# A nanobody against a Nocardia nova NIPSNAP protein

The target was a NIPSNAP domain-containing protein from Nocardia nova, or possibly one domain of it. The binder was a 120-residue nanobody, numbered sequentially along its chain rather than by an antibody scheme.

Target sequence: MTNPIRGPGLRRLHANPHAATSVRRPAPYPAVAAIDRDRTMSDRRQYEIRRYRATPGQMGALLQRFRTHTAAILDRHMIRSVGYWVEHDDPDVLVYLVVHDGDPATNWSGFYADRDWIRAKEESEKAAGCALTTEVRTTMLSPVTGLPPFDSV

Starting nanobody: QVQLQESGGGLVQAGGSLRLSCAASGSISNFEMLGWYRQAPGKQRELVAAIMGDGLLIYANSVKGRFTISRDNAANTVYLQMNSLKPEDTAVYYCNVEKLSRRTGSQNYWGQGTQVTVSS

Computed backbone of the complex, before any changes:
């Protein structure tokens, strides 16, 4: 009996990222925002920052799984990569930002049930002799208008 | 260190219902993923439904709206309520927990499985 499933990657949803108040933000272009309200509201996408602690010695394997499998599988489930970083002062911590096209619960359901993901996780963990991560933290984020976007550099 | 035992499988006519139970003999707190998989003859094992460590519920498209996963922490048990059963749901159903470990990464524990057969 082949068991392609050892569970998808670690995921942790913390309580509501909407701890922020309902204070109205100033519009950066009042004339454009006032006229083109539907266009500005089209950027209601949900962003998600994810922080993984790699199992000691396994950051290389973790990154390789992302490069060869995870990032592409995320993308086909409407979980698009924005960027990937390793914490400067903690080389065992991977931080990455994604944006959801559509409902995050639906998107994650598709990702975790994806047979290619299940296989990639199983094979990478078998090769390593352990899981590749020990901790996952996630935070849902809403975009803030009127400040430079992270891709404007 | 965790033993899982499934129960509640059996033979049922299409359109019927079954409730699967998975009793654990060790703590199933501090998990990454806790849920149910199934394997039909000649097919790969597939995810059916799961509870993520943060409480997010996951369902395969083929069972969404018909199956409900839940847990009872006091009973150390996870359940799968299966309604509107179809012949395509015929499989051995396995309980699984992926437990977190800060030192060694996660560890997977599997039950022995329970047969579900849906007759047309």
């Amino acid at each position: 009996m082949t068991n392609p499933i050892r569970g998808p990657g670690l995921r942790r949803l913390h309580a509501n990222p909407h701890a922020a108040t309902s204070v109205r933000r100033p519009a950066p272009y009042p004339a454009v925002a006032a006229i083109d309200r539907d266009r500005t509201m089209s950027d209601r996408r949900q962003y998600e920052i994810r922080r993984y602690r790699a199992t000691p010695g396994q950051m290389g394997a973790l990154l390789q799984r992302f490069r060869t499998h995870t990032a592409a599988i995320l993308d086909r489930h409407m979980i698009r990569s924005v960027g990937y970083w390793v914490e400067h002062d903690d080389p065992d911590v991977l931080v990455y930002l994604v944006v959801h096209d559509g409902d995050p619960a639906t998107n994650w359901s598709g990702f975790y049930a994806d047979r290619d993901w299940i296989r990639a996780k199983e094979e990478s963990e078998k090769a390593a002799g352990c899981a590749l991560t020990t901790e996952v933290r996630t935070t849902m984020l809403s975009p803030v208008t009127g400040l430079p976007p992270f891709d404007s550099v | 260190q965790v033993q899982l035992q499934e129960s509640g499988g059996g033979l049922v006519q299409a359109g019927g219902s079954l409730r699967l139970s998975c009793a654990a003999s060790g703590s199933i707190s501090n998990f990454e993923m806790l849920g149910w998989y199934r394997q039909a003859p000649g097919k790969q094992r597939e995810l059916v439904a799961a509870i993520m460590g943060d409480g997010l519920l996951i369902y395969a498209n083929s069972v969404k709206g018909r199956f409900t996963i839940s847990r009872d922490n006091a009973a150390n048990t996870v359940y799968l309520q299966m309604n509107s059963l179809k012949p395509e749901d015929t499989a051995v159903y396995y309980c699984n927990v992926e437990k977190l470990s800060r030192r060694t990464g996660s560890q997977n524990y599997w039950g022995q499985g329970t047969q579900v057969t849906v007759s047309s």

The site spanned a helical face of the target, including A105, W108, S109 and Y112, and a neighbouring strand from T134 to T138. The nanobody began with CDR2 against the helical face and CDR3 near the strand. Nothing was measured in a lab: the structures were computed, and each effect was judged from the predicted interface. Each design was made from, and compared with, the best one so far, called the baseline.

## CDR3 beside the strand

The CDR3 changes L100->E/S101->N/R102->S were predicted to boost binding. All three original residues had only grazed target T134, as N101 and S102 still did. E100, however, lay against target E135 and formed a salt bridge with R137, which plausibly outweighed the like charge of E135. The nanobody shifted, and its S106 gained a hydrogen bond to the backbone of target T133. The credit could not be divided, and all three changes entered the baseline.

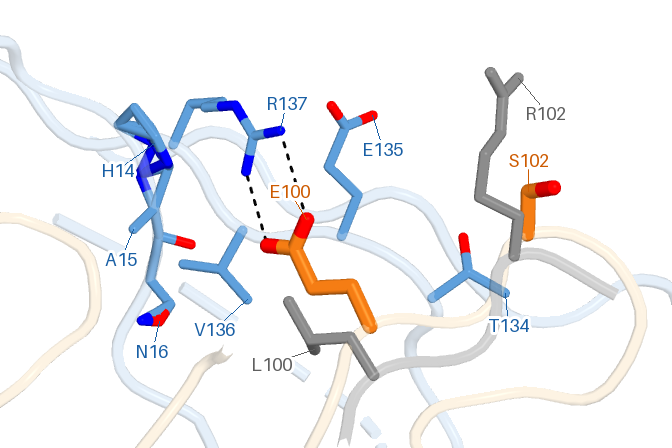
L100->E and R102->S near target T134, E135 and R137, with old side chains gray, new ones orange and target residues blue. Here and below, any dashes link polar atoms that lie close in one sampled model; the text counts only contacts that most of the models share.

## CDR2 and the helical face

With L56->Y/S106->Y, the modelled interaction got much weaker. In the baseline, L56 of CDR2 rested on target A105 and W108, while S106 of CDR3 hydrogen-bonded to the T133 backbone. The variant had no reliable placement, and either tyrosine could have been responsible.

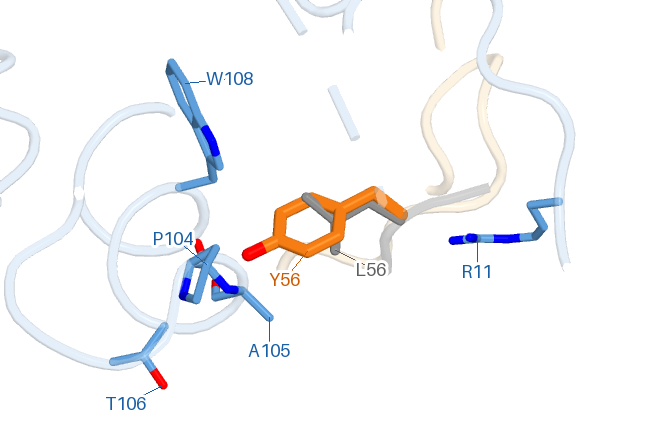
L56->Y overlaid on the baseline complex, beside target P104, A105 and W108.

M33->I/L56->D was predicted to diminish binding sharply. M33, in CDR1, had no consistent target contact, whereas aspartate at 56 put a charge where leucine had met the nonpolar A105 and W108. That seemed the likelier cost, but the changes came together and the complex was too uncertain to interpret.

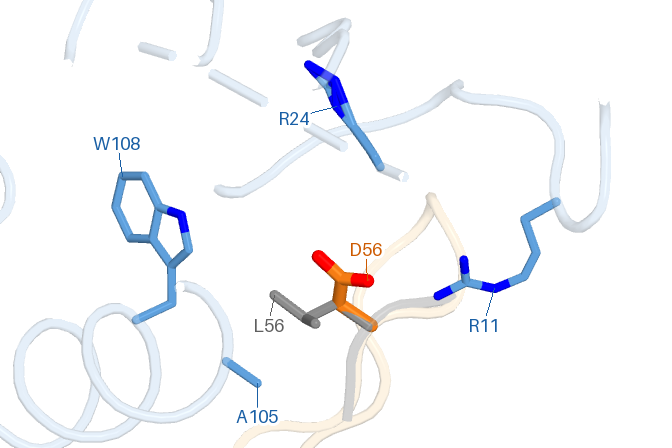
L56->D superimposed on the baseline complex, near target A105 and W108.

E32->M/L56->W/Y59->R left predicted binding about the same. In CDR1, M32 settled on target E135 and V136, which glutamate had only brushed. W56 kept A105 and traded W108 for target R6, G7, P104 and M140. R59 retained the hydrogen bond to target S109, a backbone contact that needed no particular side chain. As the nanobody shifted, N101 gained a backbone bond with target T134, S106 lost a bond to T133, and D54 approached the like-charged target E48. Gains and losses may have cancelled, and the baseline stayed.

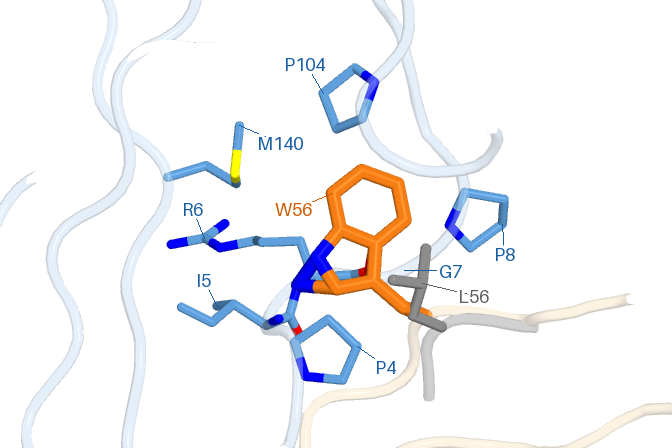
L56->W among target R6, G7, P104 and M140.

The single change I58->Y made the modelled interaction far weaker. This CDR2 isoleucine had nestled among target W108, S109 and Y112, and with tyrosine the nanobody could not be placed confidently. A long, rigid ring probably fitted poorly where a compact hydrocarbon side chain had sat.

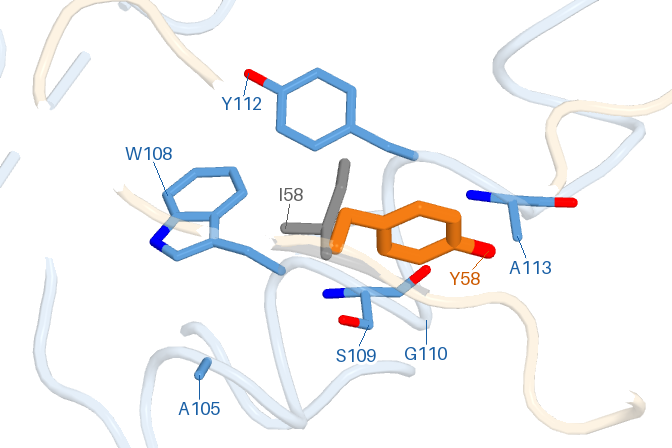
I58->Y laid onto the baseline complex, with target W108, S109 and Y112.

## CDR3 and its charged neighbours

A large loss of predicted binding followed N108->D in CDR3. The asparagine had made only slight contact with target K121, and the variant gave no dependable complex. An acid might have been expected to suit that lysine, but target E125 and the nanobody's own E98 were also near K121, so excess negative charge was a possible, unconfirmed cause.

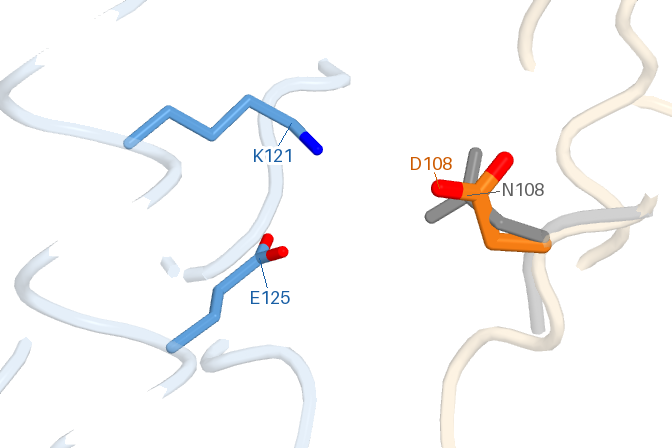
N108->D overlaid on the baseline complex, near target K121 and E125.

L57->A/E100->Q was predicted to diminish binding. L57, in CDR2, had been at the fringe of target A105 and S109, and alanine just reached A105. Q100 stayed against target E135 and hydrogen-bonded to the V136 backbone, but a neutral amide could not keep the salt bridge to R137. That loss was a reasonable suspect, although the nanobody also shifted, bringing M52 onto target W108 and D54 near target E48.

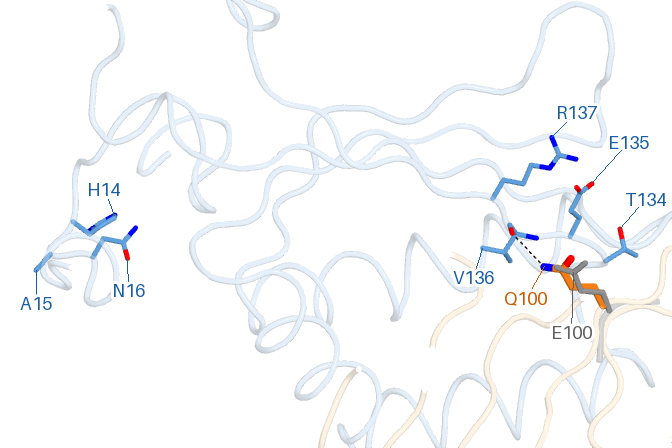
E100->Q beside target E135, V136 and R137.

The modelled interaction got much weaker with G53->R/N101->Y. G53 of CDR2 had skimmed target A15, and N101 had skimmed T134. Both replacements added considerable bulk and might have distorted their loops, but no trustworthy complex emerged to show how.

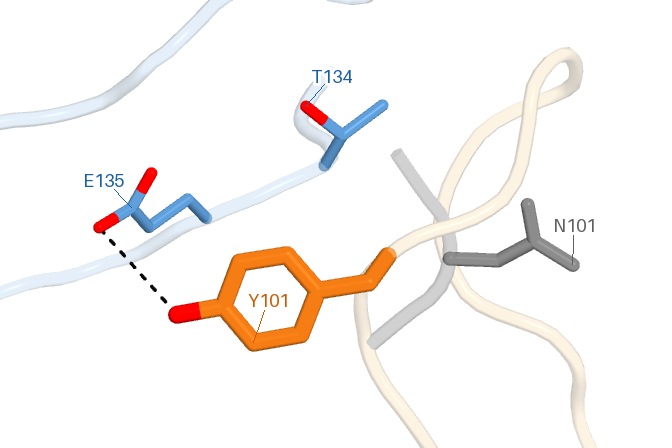
N101->Y near target T134 and E135.

For G53->L/E98->Y/E100->Y, predicted binding fell steeply. The salt bridges from E98 to target K121 and from E100 to R137 both disappeared, and the nanobody bound in a different orientation. Y98 now lay on target S109 and A113, hydrogen-bonding to the S109 backbone, while Y100 lay on A113 and R115. L53 found no lasting contact. The glutamates may have helped hold CDR3 in place, a role the aromatic rings did not fill.

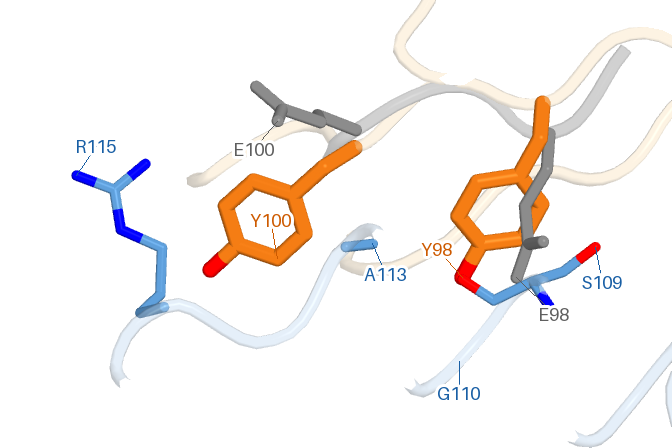
E98->Y and E100->Y, with the baseline nanobody laid onto the new arrangement, near target S109, A113 and R115.

N101->T alone was predicted to diminish binding greatly, and left the nanobody's position uncertain. The asparagine's faint contact with target T134 did not explain this. Threonine's branching next to the backbone might have altered the shape of CDR3.

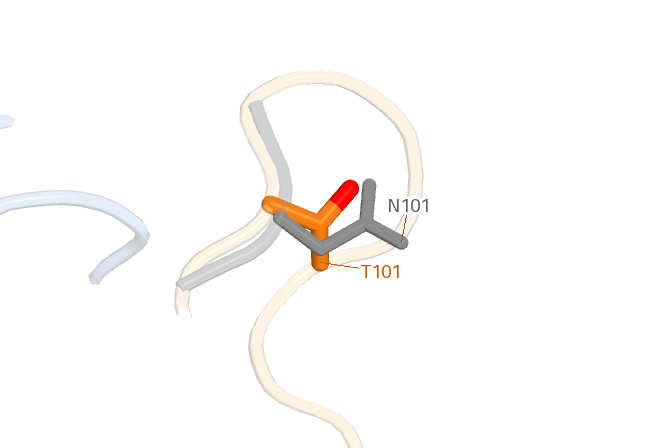
N101->T, with no target residue close enough to be drawn.

L56->N/E100->Y/S102->G gave a weaker modelled interaction. The nanobody adopted another orientation, in which the polar N56 kept target W108 but lost A105. Y100 spread over target T133, T134 and E135 without the R137 salt bridge, and G102 lightly met T55 and T134. Once more, replacing E100 accompanied a loss, though never as the only change.

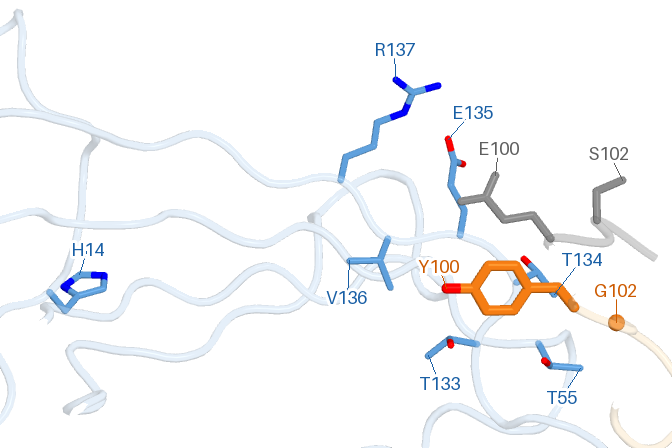
E100->Y and S102->G near target T55, T133, T134, E135 and R137.

On its own, S102->G made the modelled interaction stronger. Serine had grazed target T134, and glycine did little more, also brushing P56. The nanobody shifted, however, so that E100 gained contact with target T134 and a hydrogen bond to the V136 backbone, while D54 moved near target E48. Glycine's flexibility may have let CDR3 settle along the strand. This became the baseline, and suggested that glycine had not caused the previous design's loss.

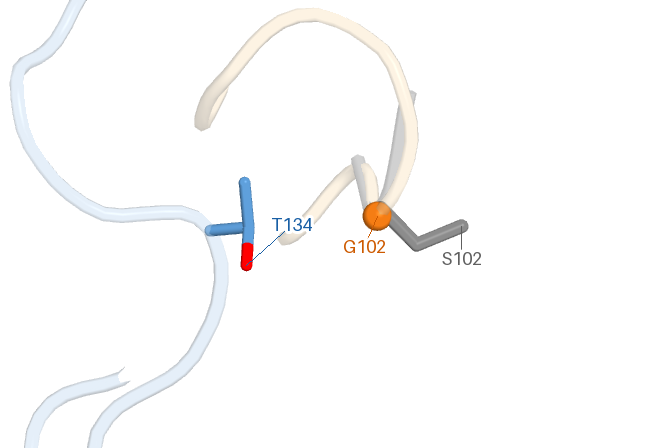
S102->G beside target T134.

## CDR2 and CDR3 across the site

The CDR2 pair L56->I/Y59->S was predicted to diminish binding severely. L56 had leaned on target A105 and W108, and the Y59 backbone had bonded to S109. Isoleucine is just as nonpolar as leucine, and serine has the same backbone as tyrosine, so these contacts did not explain why no convincing complex formed. Side-chain shape or support for the loop may have mattered.

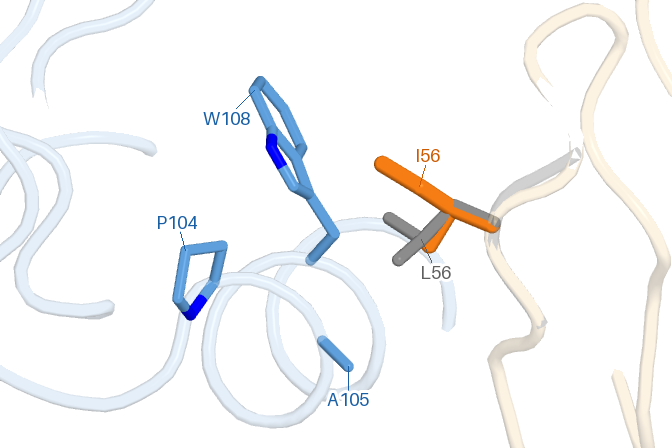
L56->I superimposed on the baseline complex, with target P104, A105 and W108.

With D54->S/G102->R, the modelled interaction got stronger. In CDR2, serine gave up the aspartate's hydrogen bond to target T138 but removed a negative charge near E48. R102, the starting residue restored, now formed a salt bridge with target E135 and lay against R53 despite their like charges. Elsewhere, framework Q44 gained a hydrogen bond to target R115, M52 gained contact with W108, and I58 with A105. Better charge matching was a plausible reason, though neither change was isolated. Both were carried into the baseline.

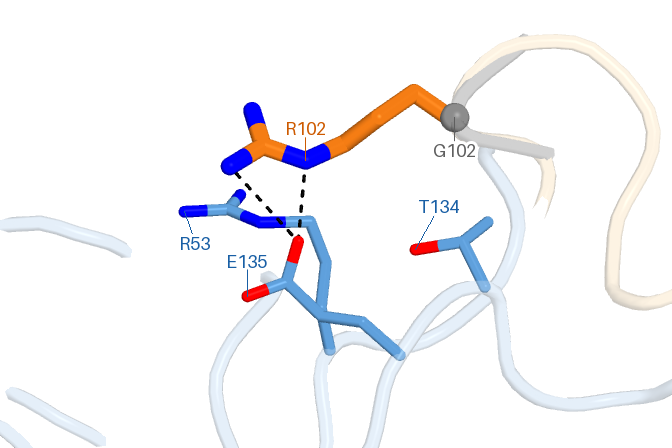
G102->R near target R53, T134 and E135.

R103->M/G105->D in CDR3 cut predicted binding heavily, leaving no well-defined complex. R103 had only brushed target P56, while G105 had sat lightly against T55, A131, T133 and T134. An aspartate may have lacked room there or restricted the loop, but losing the arginine could also have contributed.

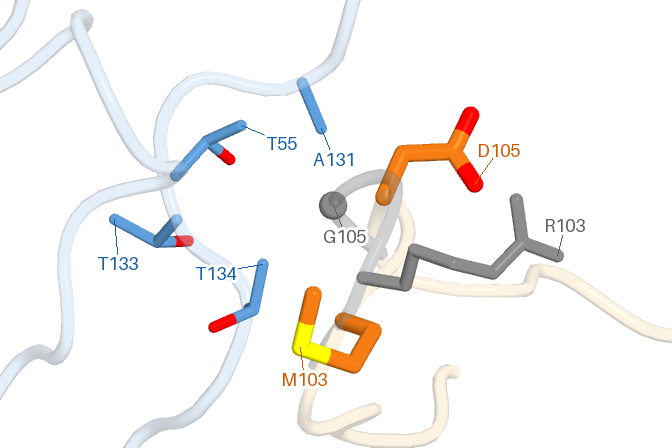
R103->M and G105->D near target T55, A131, T133 and T134.

I58->S made the modelled interaction much weaker. The isoleucine had by now covered target A105, W108, S109 and Y112, and with serine the nanobody had no reliable position. A small polar group probably left this patch unfilled. Together with the tyrosine result, this suggested that both size and nonpolar character mattered at 58.

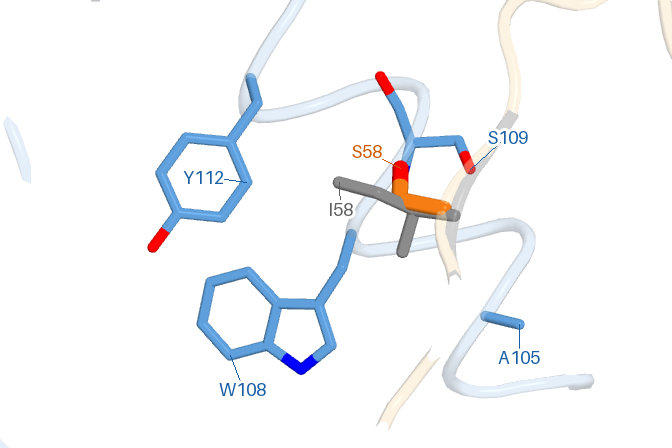
I58->S laid onto the baseline complex, among target A105, W108, S109 and Y112.

## The whole interface

The best design was the baseline established by D54->S/G102->R. It differed from the start by D54->S/L100->E/S101->N, with arginine back at 102. Its predicted binding was much stronger than the starting nanobody's, and its interface was modelled with confidence.

Final nanobody: QVQLQESGGGLVQAGGSLRLSCAASGSISNFEMLGWYRQAPGKQRELVAAIMGSGLLIYANSVKGRFTISRDNAANTVYLQMNSLKPEDTAVYYCNVEKENRRTGSQNYWGQGTQVTVSS

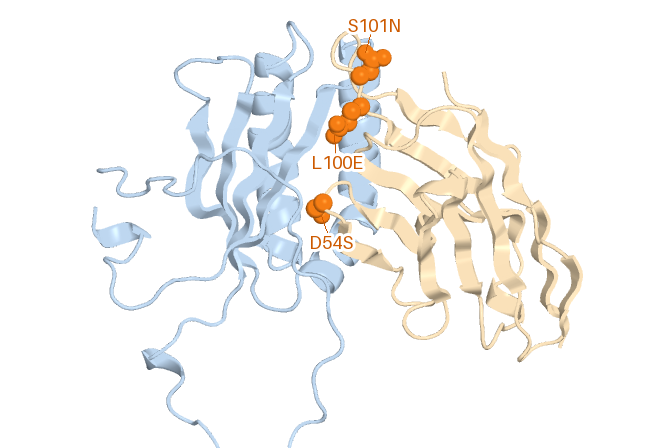
The whole final complex, with the target pale blue, the nanobody pale orange and side chains that differ from the start as orange spheres.

On the target's helical face, the predictions favored nonpolar side chains of suitable shape. Nanobody I58 had the clearest support, with M33, M52 and L56 completing the cover over target P104, A105, W108 and Y112. Position 56 accepted tryptophan in one combination, but was never changed alone. The Y59 backbone bonded to target S109, and framework Q44 to R115.

Along the strand, the predictions favored complementary charges: nanobody E100 for target R137 and R102 for E135, with E98 pairing with K121 on the helical side. Nanobody N101 and S106 made backbone bonds to target T134 and T133, and a neutral residue at 54 avoided a like charge near target E48.

The predictions argued most directly against tyrosine or serine at nanobody position 58, threonine at 101 and aspartate at 108. From combined changes only, they also discouraged replacing E98 or E100, enlarging G53 or G105, and putting aspartate or asparagine at 56.